# Reading a minibinder interface on a BFN domain protein

The target is a BFN domain-containing protein from Deferribacterales, and the sequence shown may be one domain of it. Its binding site spans several strands, the loops beside them and a helical stretch rich in leucine and isoleucine.

Target sequence: MFEVAVKCVMKEPLTSRYLLILESKDSSFYIPINIGVFEAEAIYTALNKIKSPRPLTYDFFKGILNVIDDIDISKITIYDVDGHVYKAKLEFAHNSKQCHVDCRPSDAIALGLRLNAPIFVEDDIVQKKKCVSKDCLQENEKIILEQLITDQATTYWNV

Starting binder, a helical minibinder of 67 residues: ELKEELKELFKKGEGKIFLIAANYYKENGISEEQVEKLKKILKSDDDDEESKFTKKYTFVLLIVYNN

Here is the predicted structure of the unmutated complex.
């Protein structure tokens, strides 16, 4: 199990869906996850500390949790992936009893950013080749710059 | 123009999100239909901010996909 942070959300033009990008705390790799527009907005506003003109669903849930005594949010854990479907849980203590709620990573993270909950990923996610390594990004960046400098990039789509 | 904008983007270290996304779809497969849709967007005359973002991403994706 290793800790991650939310790097950003982006609207992906190929699918017209949103991509949540998680970065490992050691910055050695990234985990891209497809998410919905409403979850992406909630994550974006939390990351940038933007107050929405309308309360988002997760602001409401935070409000409910704040009036319940003896709830201590512990962490978010992304524990499995099947194809492109990620499984997460929000872990907390209620009256000193350890509890969890199974959920989508997008919902857990949207709420967890508002609650300052740390995010963890099980090592099995790495073994399932769902990560983009820093080394791969550095090699791709070198290729991009070489193609742009040598003018070879125009050959790929002018043919 | 697009080429110079991309050079500047990558020199600033701001191209990383495009690379992460492009690599993700290369590894998970991309259909010929999706590639042709992106090529049409790349060739369009649109120059609003969304179109510029899409064109930059498409350029990066095609380089990553072909390498």
């Amino acid at each position: 199990m290793f800790e991650v942070a939310v790097k950003c959300v982006m609207k992906e033009p190929l699918t017209s869906r949103y991509l949540l990008i998680l970065e490992s705390k050691d910055s050695s790799f990234y985990i891209p996850i497809n998410i919905g527009v409403f979850e992406a907005e909630a994550i974006y506003t939390a990351l940038n500390k933007i107050k929405s003109p309308r309360p988002l669903t997760y602001d409401f849930f935070k409000g409910i949790l704040n009036v319940i005594d003896d709830i201590d949010i512990s962490k978010i854990t992304i524990y499995d992936v099947d194809g492109h479907v990620y499984k997460a849980k929000l872990e907390f203590a209620h009256n000193s009893k350890q509890c969890h709620v199974d959920c989508r990573p997008s919902d857990a993270i949207a709420l967890g950013l508002r609650l300052n909950a740390p995010i963890f990923v099980e090592d099995d996610i790495v073994q399932k080749k769902k990560c983009v390594s820093k080394d791969c990004l550095q090699e791709n960046e070198k290729i991009i710059l070489e193609q742009l400098i040598t003018d070879q990039a125009t050959t790929y789509w002018n043919v | 123009e697009l080429k110079e904008e991309l050079k500047e983007l990558f020199k600033k270290g701001e191209g990383k999100i495009f690379l992460i996304a492009a690599n993700y779809y290369k590894e998970n497969g991309i259909s010929e239909e999706q590639v042709e849709k992106l090529k049409k967007i790349l060739k369009s005359d649109d120059d609003d901010e969304e179109s510029k973002f899409t064109k930059k991403y498409t350029f990066v994706l095609l380089i990553v996909y072909n390498n």

Every structure here is computed, and every binding outcome is inferred from those models rather than measured.

The binder's second helix lies across the target's strands, its first and fourth helices meet the helical stretch, and its third and fourth reach the target loop from Pro13 to Thr15. Each variant makes one edit to the working design, the best binder so far.

## 1. Phenylalanine 53 to tyrosine

Q: Binder Phe53, in helix 4, rests against target Met10 and Pro13. What does adding a hydroxyl do?

A: The variant is predicted to bind more tightly and becomes the working design. Tyr53 keeps the Pro13 contact and leaves Met10. Binder Val60 gains target Ile144, while binder Lys3 loses its salt bridge to target Asp151. The hydroxyl may suit the nearby target backbone, since later models show it hydrogen bonding there at Lys11.

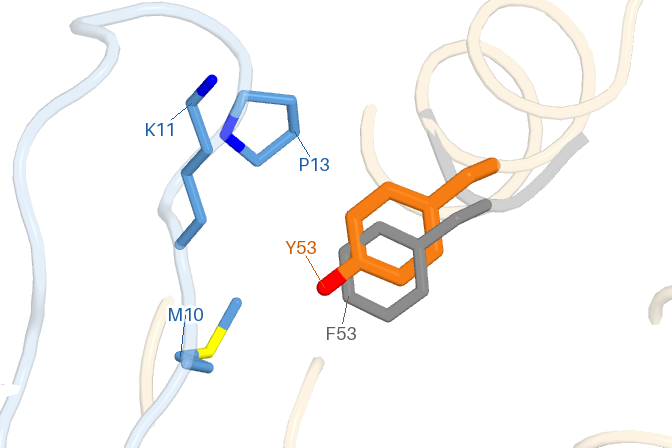
Phenylalanine 53 (gray) to tyrosine (orange), with target Met10, Lys11 and Pro13 in blue. In every panel, a dashed line is a polar contact in that particular model; the text counts only contacts that most of the models share.

## 2. Asparagine 28 to glutamine

Q: Binder Asn28 ends helix 2 against target His84. What if its amide reaches one carbon farther?

A: The modelled interaction gets much weaker, and Asn28 stays. The binder adopts a different pose, with Gln28 hydrogen bonding to target Arg17. The longer side chain may fit the original arrangement poorly.

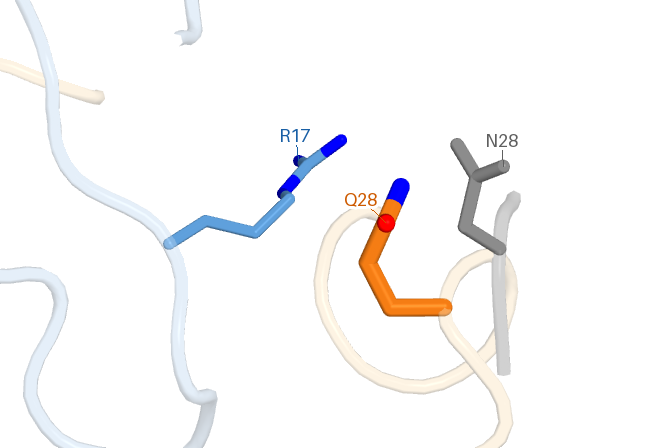
Asparagine 28 to glutamine near target Arg17, with the old binder laid onto the new pose.

## 3. Tyrosine 25 to phenylalanine

Q: Binder Tyr25, in helix 2, contacts target Glu12, Leu14 and Thr15. What follows from removing its hydroxyl?

A: The edit is computed to be strongly unfavorable and is dropped. The binder can no longer be placed reliably, so its new contacts are unknown. In the starting design Tyr25 hydrogen bonds to target Asn34, which hints that this spot needs a ring with a polar tip.

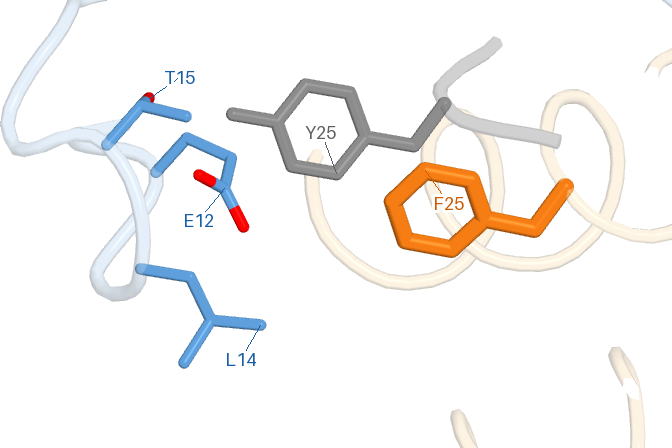
Tyrosine 25 to phenylalanine, laid onto the earlier pose beside target Glu12, Leu14 and Thr15.

## 4. Isoleucine 20 to valine

Q: Binder Ile20, in helix 2, sits among target Ile21, Tyr30 and Leu137. Does one carbon fewer matter?

A: Predicted binding is about the same, and Ile20 stays. Val20 holds those contacts and also meets target Pro32, so either branched side chain seems to suit this hydrophobic patch.

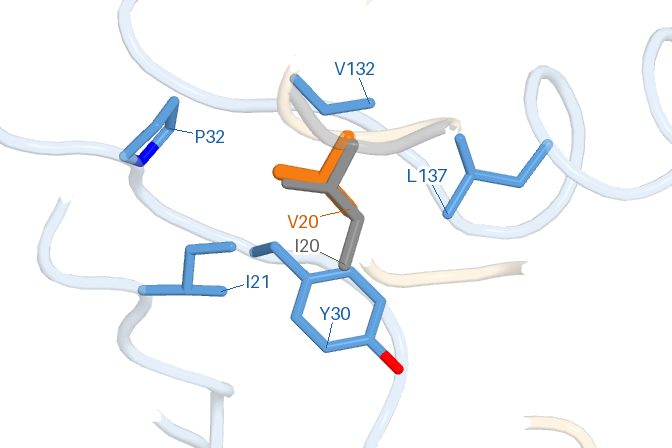
Isoleucine 20 to valine among target Ile21, Tyr30, Pro32, Val132 and Leu137.

## 5. Asparagine 23 to isoleucine

Q: Binder Asn23, in helix 2, touches target Val132 and hydrogen bonds to target Asn140. How does a hydrocarbon fare in the amide's place?

A: The modelled interaction gets stronger, and the edit is carried forward. Ile23 lies against target Val132, Cys136, Leu137 and Asn140, while binder Leu19 and Ile20 gain contacts on the same patch. Covering this largely nonpolar surface probably outweighs the lost hydrogen bond.

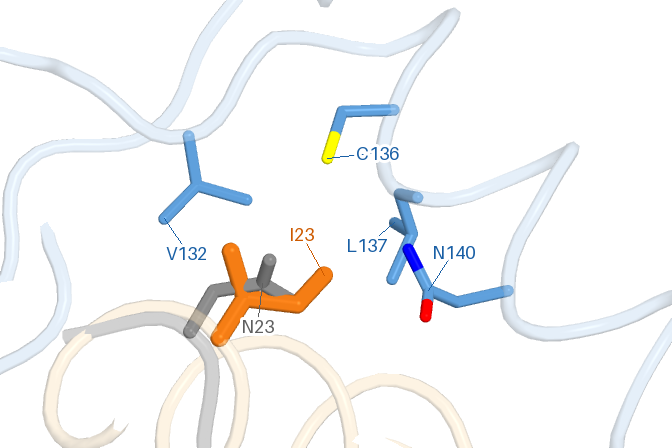
Asparagine 23 to isoleucine, with target Val132, Cys136, Leu137 and Asn140.

## 6. Leucine 61 to phenylalanine

Q: Binder Leu61, in helix 4, meets target Leu14. What does an aromatic ring do here?

A: The edit is computed to be neutral and is set aside. Phe61 meets the same leucine, so the extra bulk apparently finds nothing more to cover.

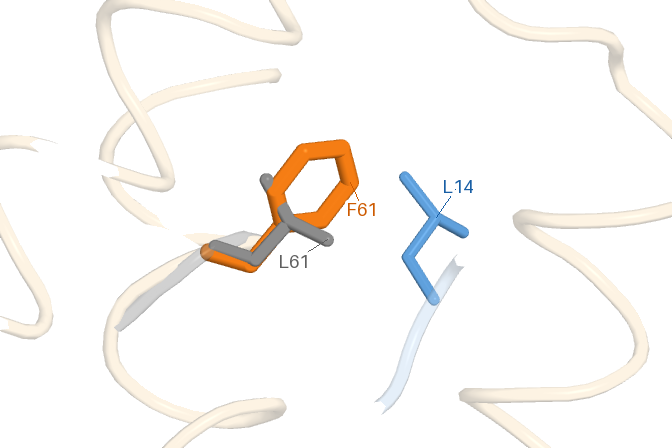
Leucine 61 to phenylalanine beside target Leu14.

## 7. Phenylalanine 59 to isoleucine

Q: Binder Phe59, in helix 4, leans on target Leu148 and Ala153. What if a branched chain replaces the ring?

A: The modelled interaction holds steady, and Phe59 remains. Ile59 contacts target Trp157 instead, perhaps trading one hydrophobic partner for a comparable one.

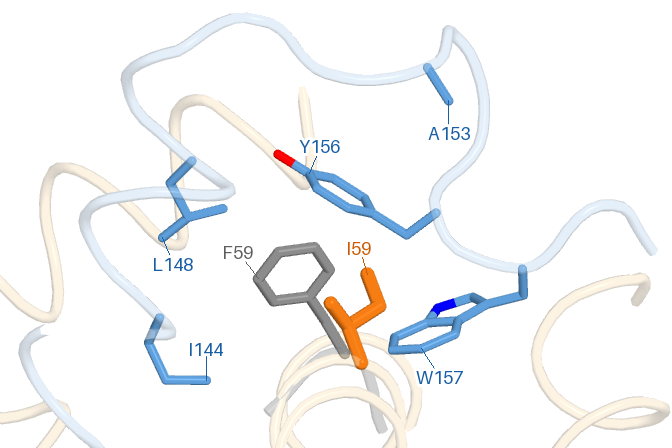
Phenylalanine 59 to isoleucine, with target Ile144, Leu148, Ala153, Tyr156 and Trp157.

## 8. Lysine 56 to leucine

Q: Binder Lys56, in helix 4, has no consistent partner on the target. What happens when it becomes nonpolar?

A: This variant is predicted to bind far more weakly, so Lys56 is kept. No dependable bound arrangement emerges, and contacts do not explain the loss. The lysine might support the binder's own fold or charge balance.

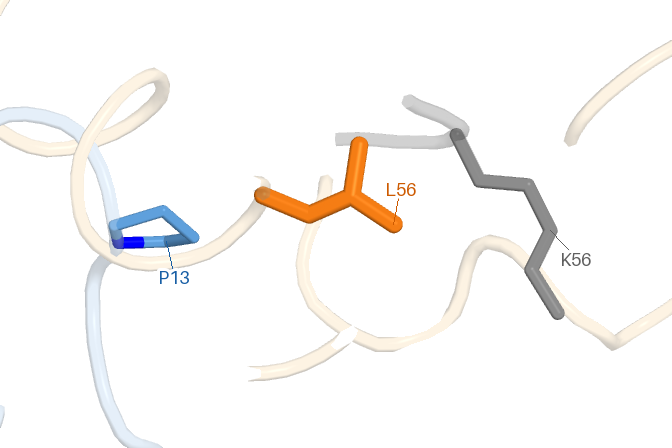
Lysine 56 to leucine, laid onto the earlier pose near target Pro13.

## 9. Lysine 43 to arginine

Q: Binder Lys43, in helix 3, hydrogen bonds to the backbone of target Val159. Does the kind of positive group matter?

A: Computed binding hardly moves, and Lys43 stays. Arg43 keeps the bond and also rests against Val159, suggesting that either donor serves.

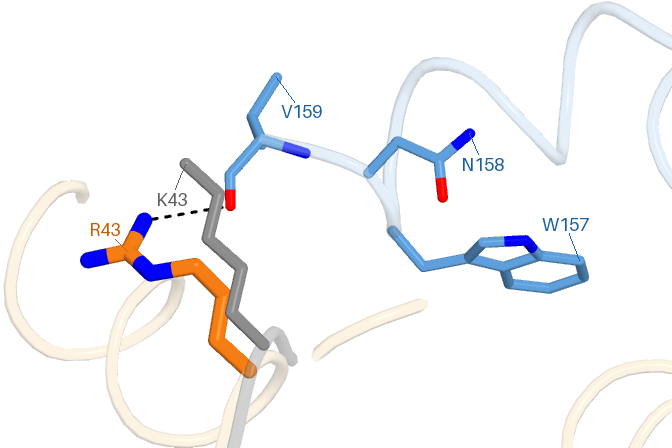
Lysine 43 to arginine near target Trp157, Asn158 and Val159.

## 10. Leucine 38 to glycine

Q: Binder Leu38, in helix 3, contacts target Leu14. What comes of removing the side chain?

A: The edit is computed to be favorable and joins the working design. Gly38 only grazes Leu14, but binder Tyr24 gains a hydrogen bond to target Asn34, and binder Tyr25 gains contact with target Arg17 and Asn34. Glycine usually destabilizes helices, yet here the freed space may let helix 2 settle against the strands.

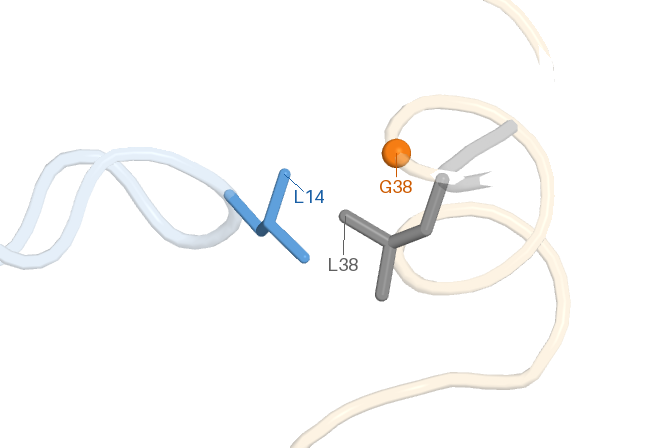
Leucine 38 to glycine beside target Leu14.

## 11. Isoleucine 63 to valine

Q: Binder Ile63, in helix 4, lies along target Ile143, Ile144 and Gln147. What does shortening it do?

A: Predicted binding is essentially unchanged, and Ile63 remains. Val63 keeps both isoleucines and exchanges Gln147 for target Tyr156, which probably preserves the hydrophobic fit.

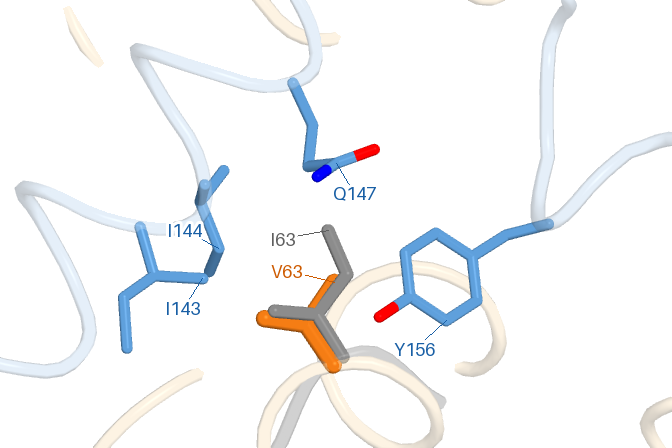
Isoleucine 63 to valine, with target Ile143, Ile144, Gln147 and Tyr156.

## 12. Leucine 6 to phenylalanine

Q: Binder Leu6, in helix 1, touches target Leu148. How does a larger hydrophobic group fare?

A: The modelled interaction gets weaker, so Leu6 stays. Phe6 still reaches Leu148, but binder Lys7, Phe10 and Ile17 lose target Leu148, Leu145 and Lys7, respectively. The ring may wedge its neighbours away.

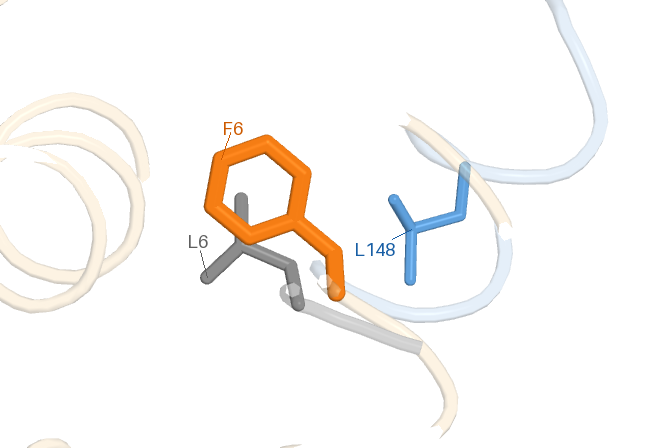
Leucine 6 to phenylalanine beside target Leu148.

## 13. Lysine 7 to glutamate

Q: Binder Lys7, in helix 1, also rests on target Leu148. What if its charge is reversed?

A: The reversal makes little computed difference and is not kept. Glu7 scarcely reaches Leu148, while binder Lys3 gains a hydrogen bond to that residue's backbone, which may compensate.

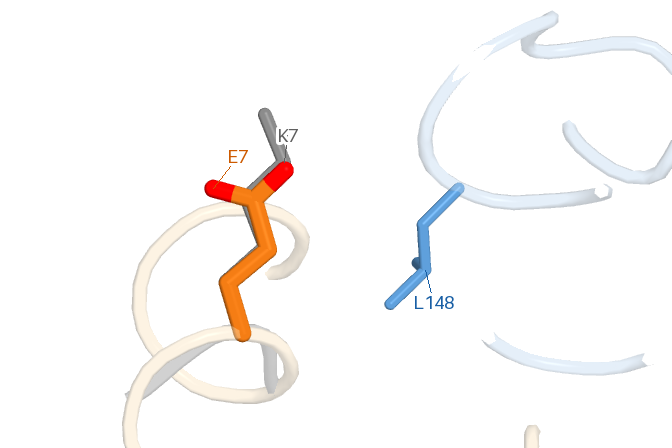
Lysine 7 to glutamate near target Leu148.

## 14. Glutamine 34 to glutamate

Q: Binder Gln34, in helix 3, contacts target Leu14 and Thr15. What does a similar shape with a negative charge do?

A: The variant is predicted to bind about as tightly, and Gln34 stays. Glu34 keeps both contacts, so the charge appears to be tolerated.

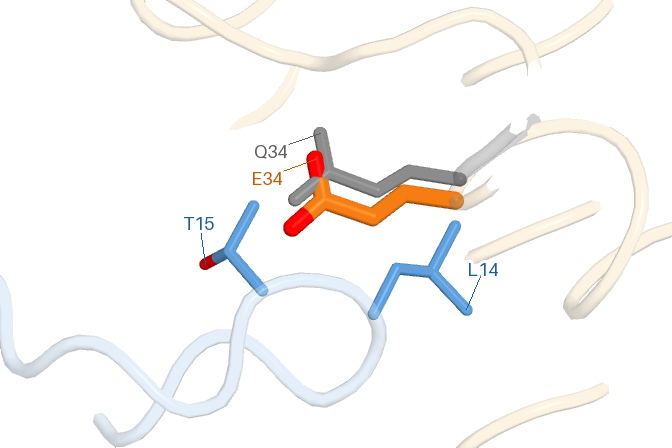
Glutamine 34 to glutamate, with target Leu14 and Thr15.

## 15. Asparagine 67 to tryptophan

Q: Binder Asn67, at the chain's end, just brushes target Ile143. What happens with a large ring there?

A: Weaker binding is predicted, and the edit is dropped. Trp67 only skims target Tyr156. Meanwhile binder Ile23 loses target Leu137, and binder Tyr25 and Gly29 lose target Arg17. The ring seems to shift the binder without finding a pocket.

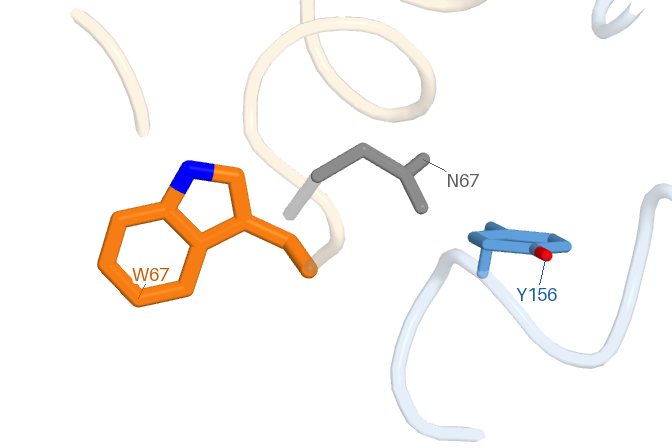
Asparagine 67 to tryptophan near target Tyr156, with the old binder laid onto the new pose.

## 16. Threonine 54 to tyrosine

Q: Binder Thr54, in helix 4, sits against target Pro13. How does an aromatic side chain compare?

A: It is computed to be unfavorable, so Thr54 remains. Tyr54 keeps Pro13 and binder Lys37 gains contacts on that loop, but binder Ile17, Leu19 and Tyr25 lose target Met10, Ile144 and Arg17, respectively. Bulk here may unseat helix 2.

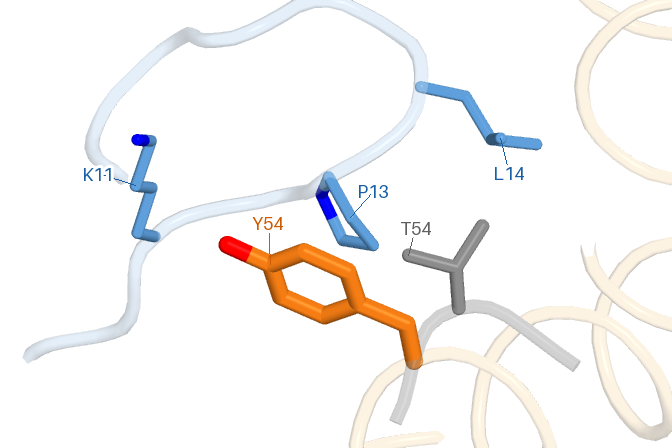
Threonine 54 to tyrosine, with target Lys11, Pro13 and Leu14.

## 17. Glutamine 34 to aspartate

Q: Binder Gln34 still meets target Leu14 and Thr15. What about a side chain that is both acidic and shorter?

A: The modelled interaction is much the same, and Gln34 is retained. Asp34 reaches only Leu14, while binder Lys37 gains a hydrogen bond to that residue's backbone. Taken with the glutamate variant, this suggests a forgiving position.

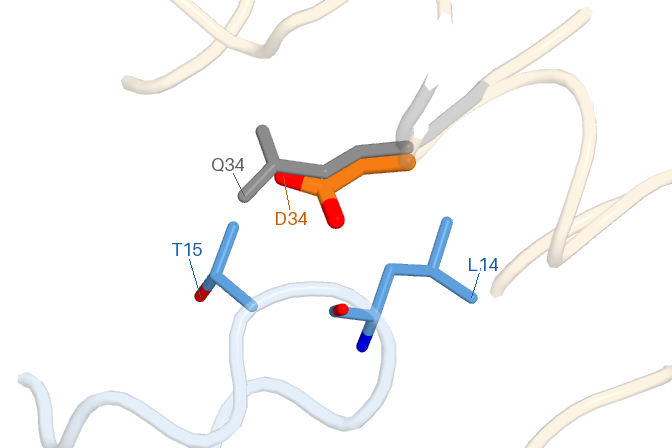
Glutamine 34 to aspartate beside target Leu14 and Thr15.

## 18. Valine 64 to phenylalanine

Q: Binder Val64, in helix 4, makes glancing contact with target Asn140. What does a longer reach bring?

A: Predicted binding stays level, and the edit is left out. Phe64 settles against Asn140, but binder Ile23 loses target Cys136, Leu137 and Asn140. Gains and losses plausibly cancel.

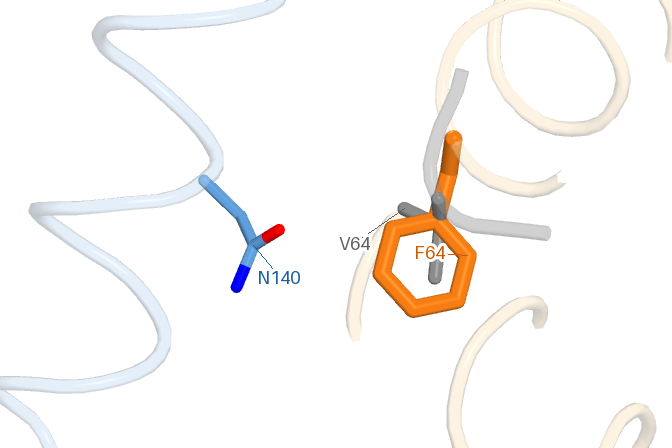
Valine 64 to phenylalanine beside target Asn140.

## What this target wants from a binder

The best design overall combines phenylalanine 53 to tyrosine, asparagine 23 to isoleucine and leucine 38 to glycine. It is predicted to bind far more tightly than the start, and its interface is modelled with confidence.

Final binder: ELKEELKELFKKGEGKIFLIAAIYYKENGISEEQVEKGKKILKSDDDDEESKYTKKYTFVLLIVYNN

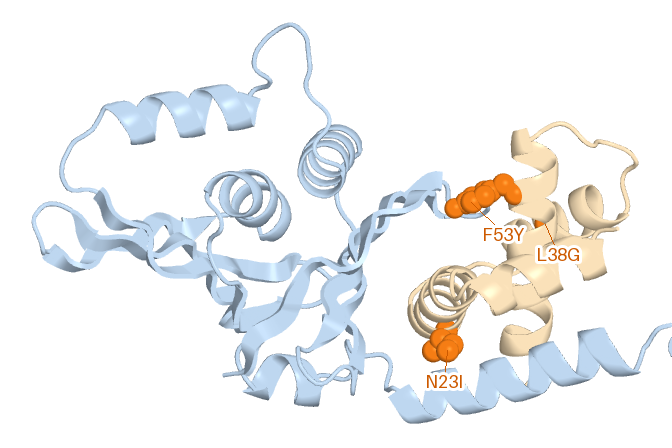
The final complex, with the target pale blue, the binder pale orange and the side chains that differ from the start as orange spheres.

The predictions favor a largely hydrophobic face on binder helix 2. Its Ile17, Phe18 and Ala21 cover target Met10, while its Leu19, Ile20 and Ile23 gather around target Leu137, with valine serving equally at 20. Binder Tyr24 and Tyr25 supply rings that hydrogen bond to target Asn34.

Around target Pro13 and Leu14, they favor binder Tyr53 and Tyr57, which pair ring contact with hydrogen bonds, and small residues at binder positions 38 and 54. The target's helical stretch takes nonpolar side chains from binder Leu6, Phe10, Phe59, Val60 and Ile63.

In the binder, the predictions disfavor the large rings tried at 6, 54 and 67. They weigh most heavily against removing the Tyr25 hydroxyl, lengthening Asn28 to glutamine and replacing Lys56 with leucine.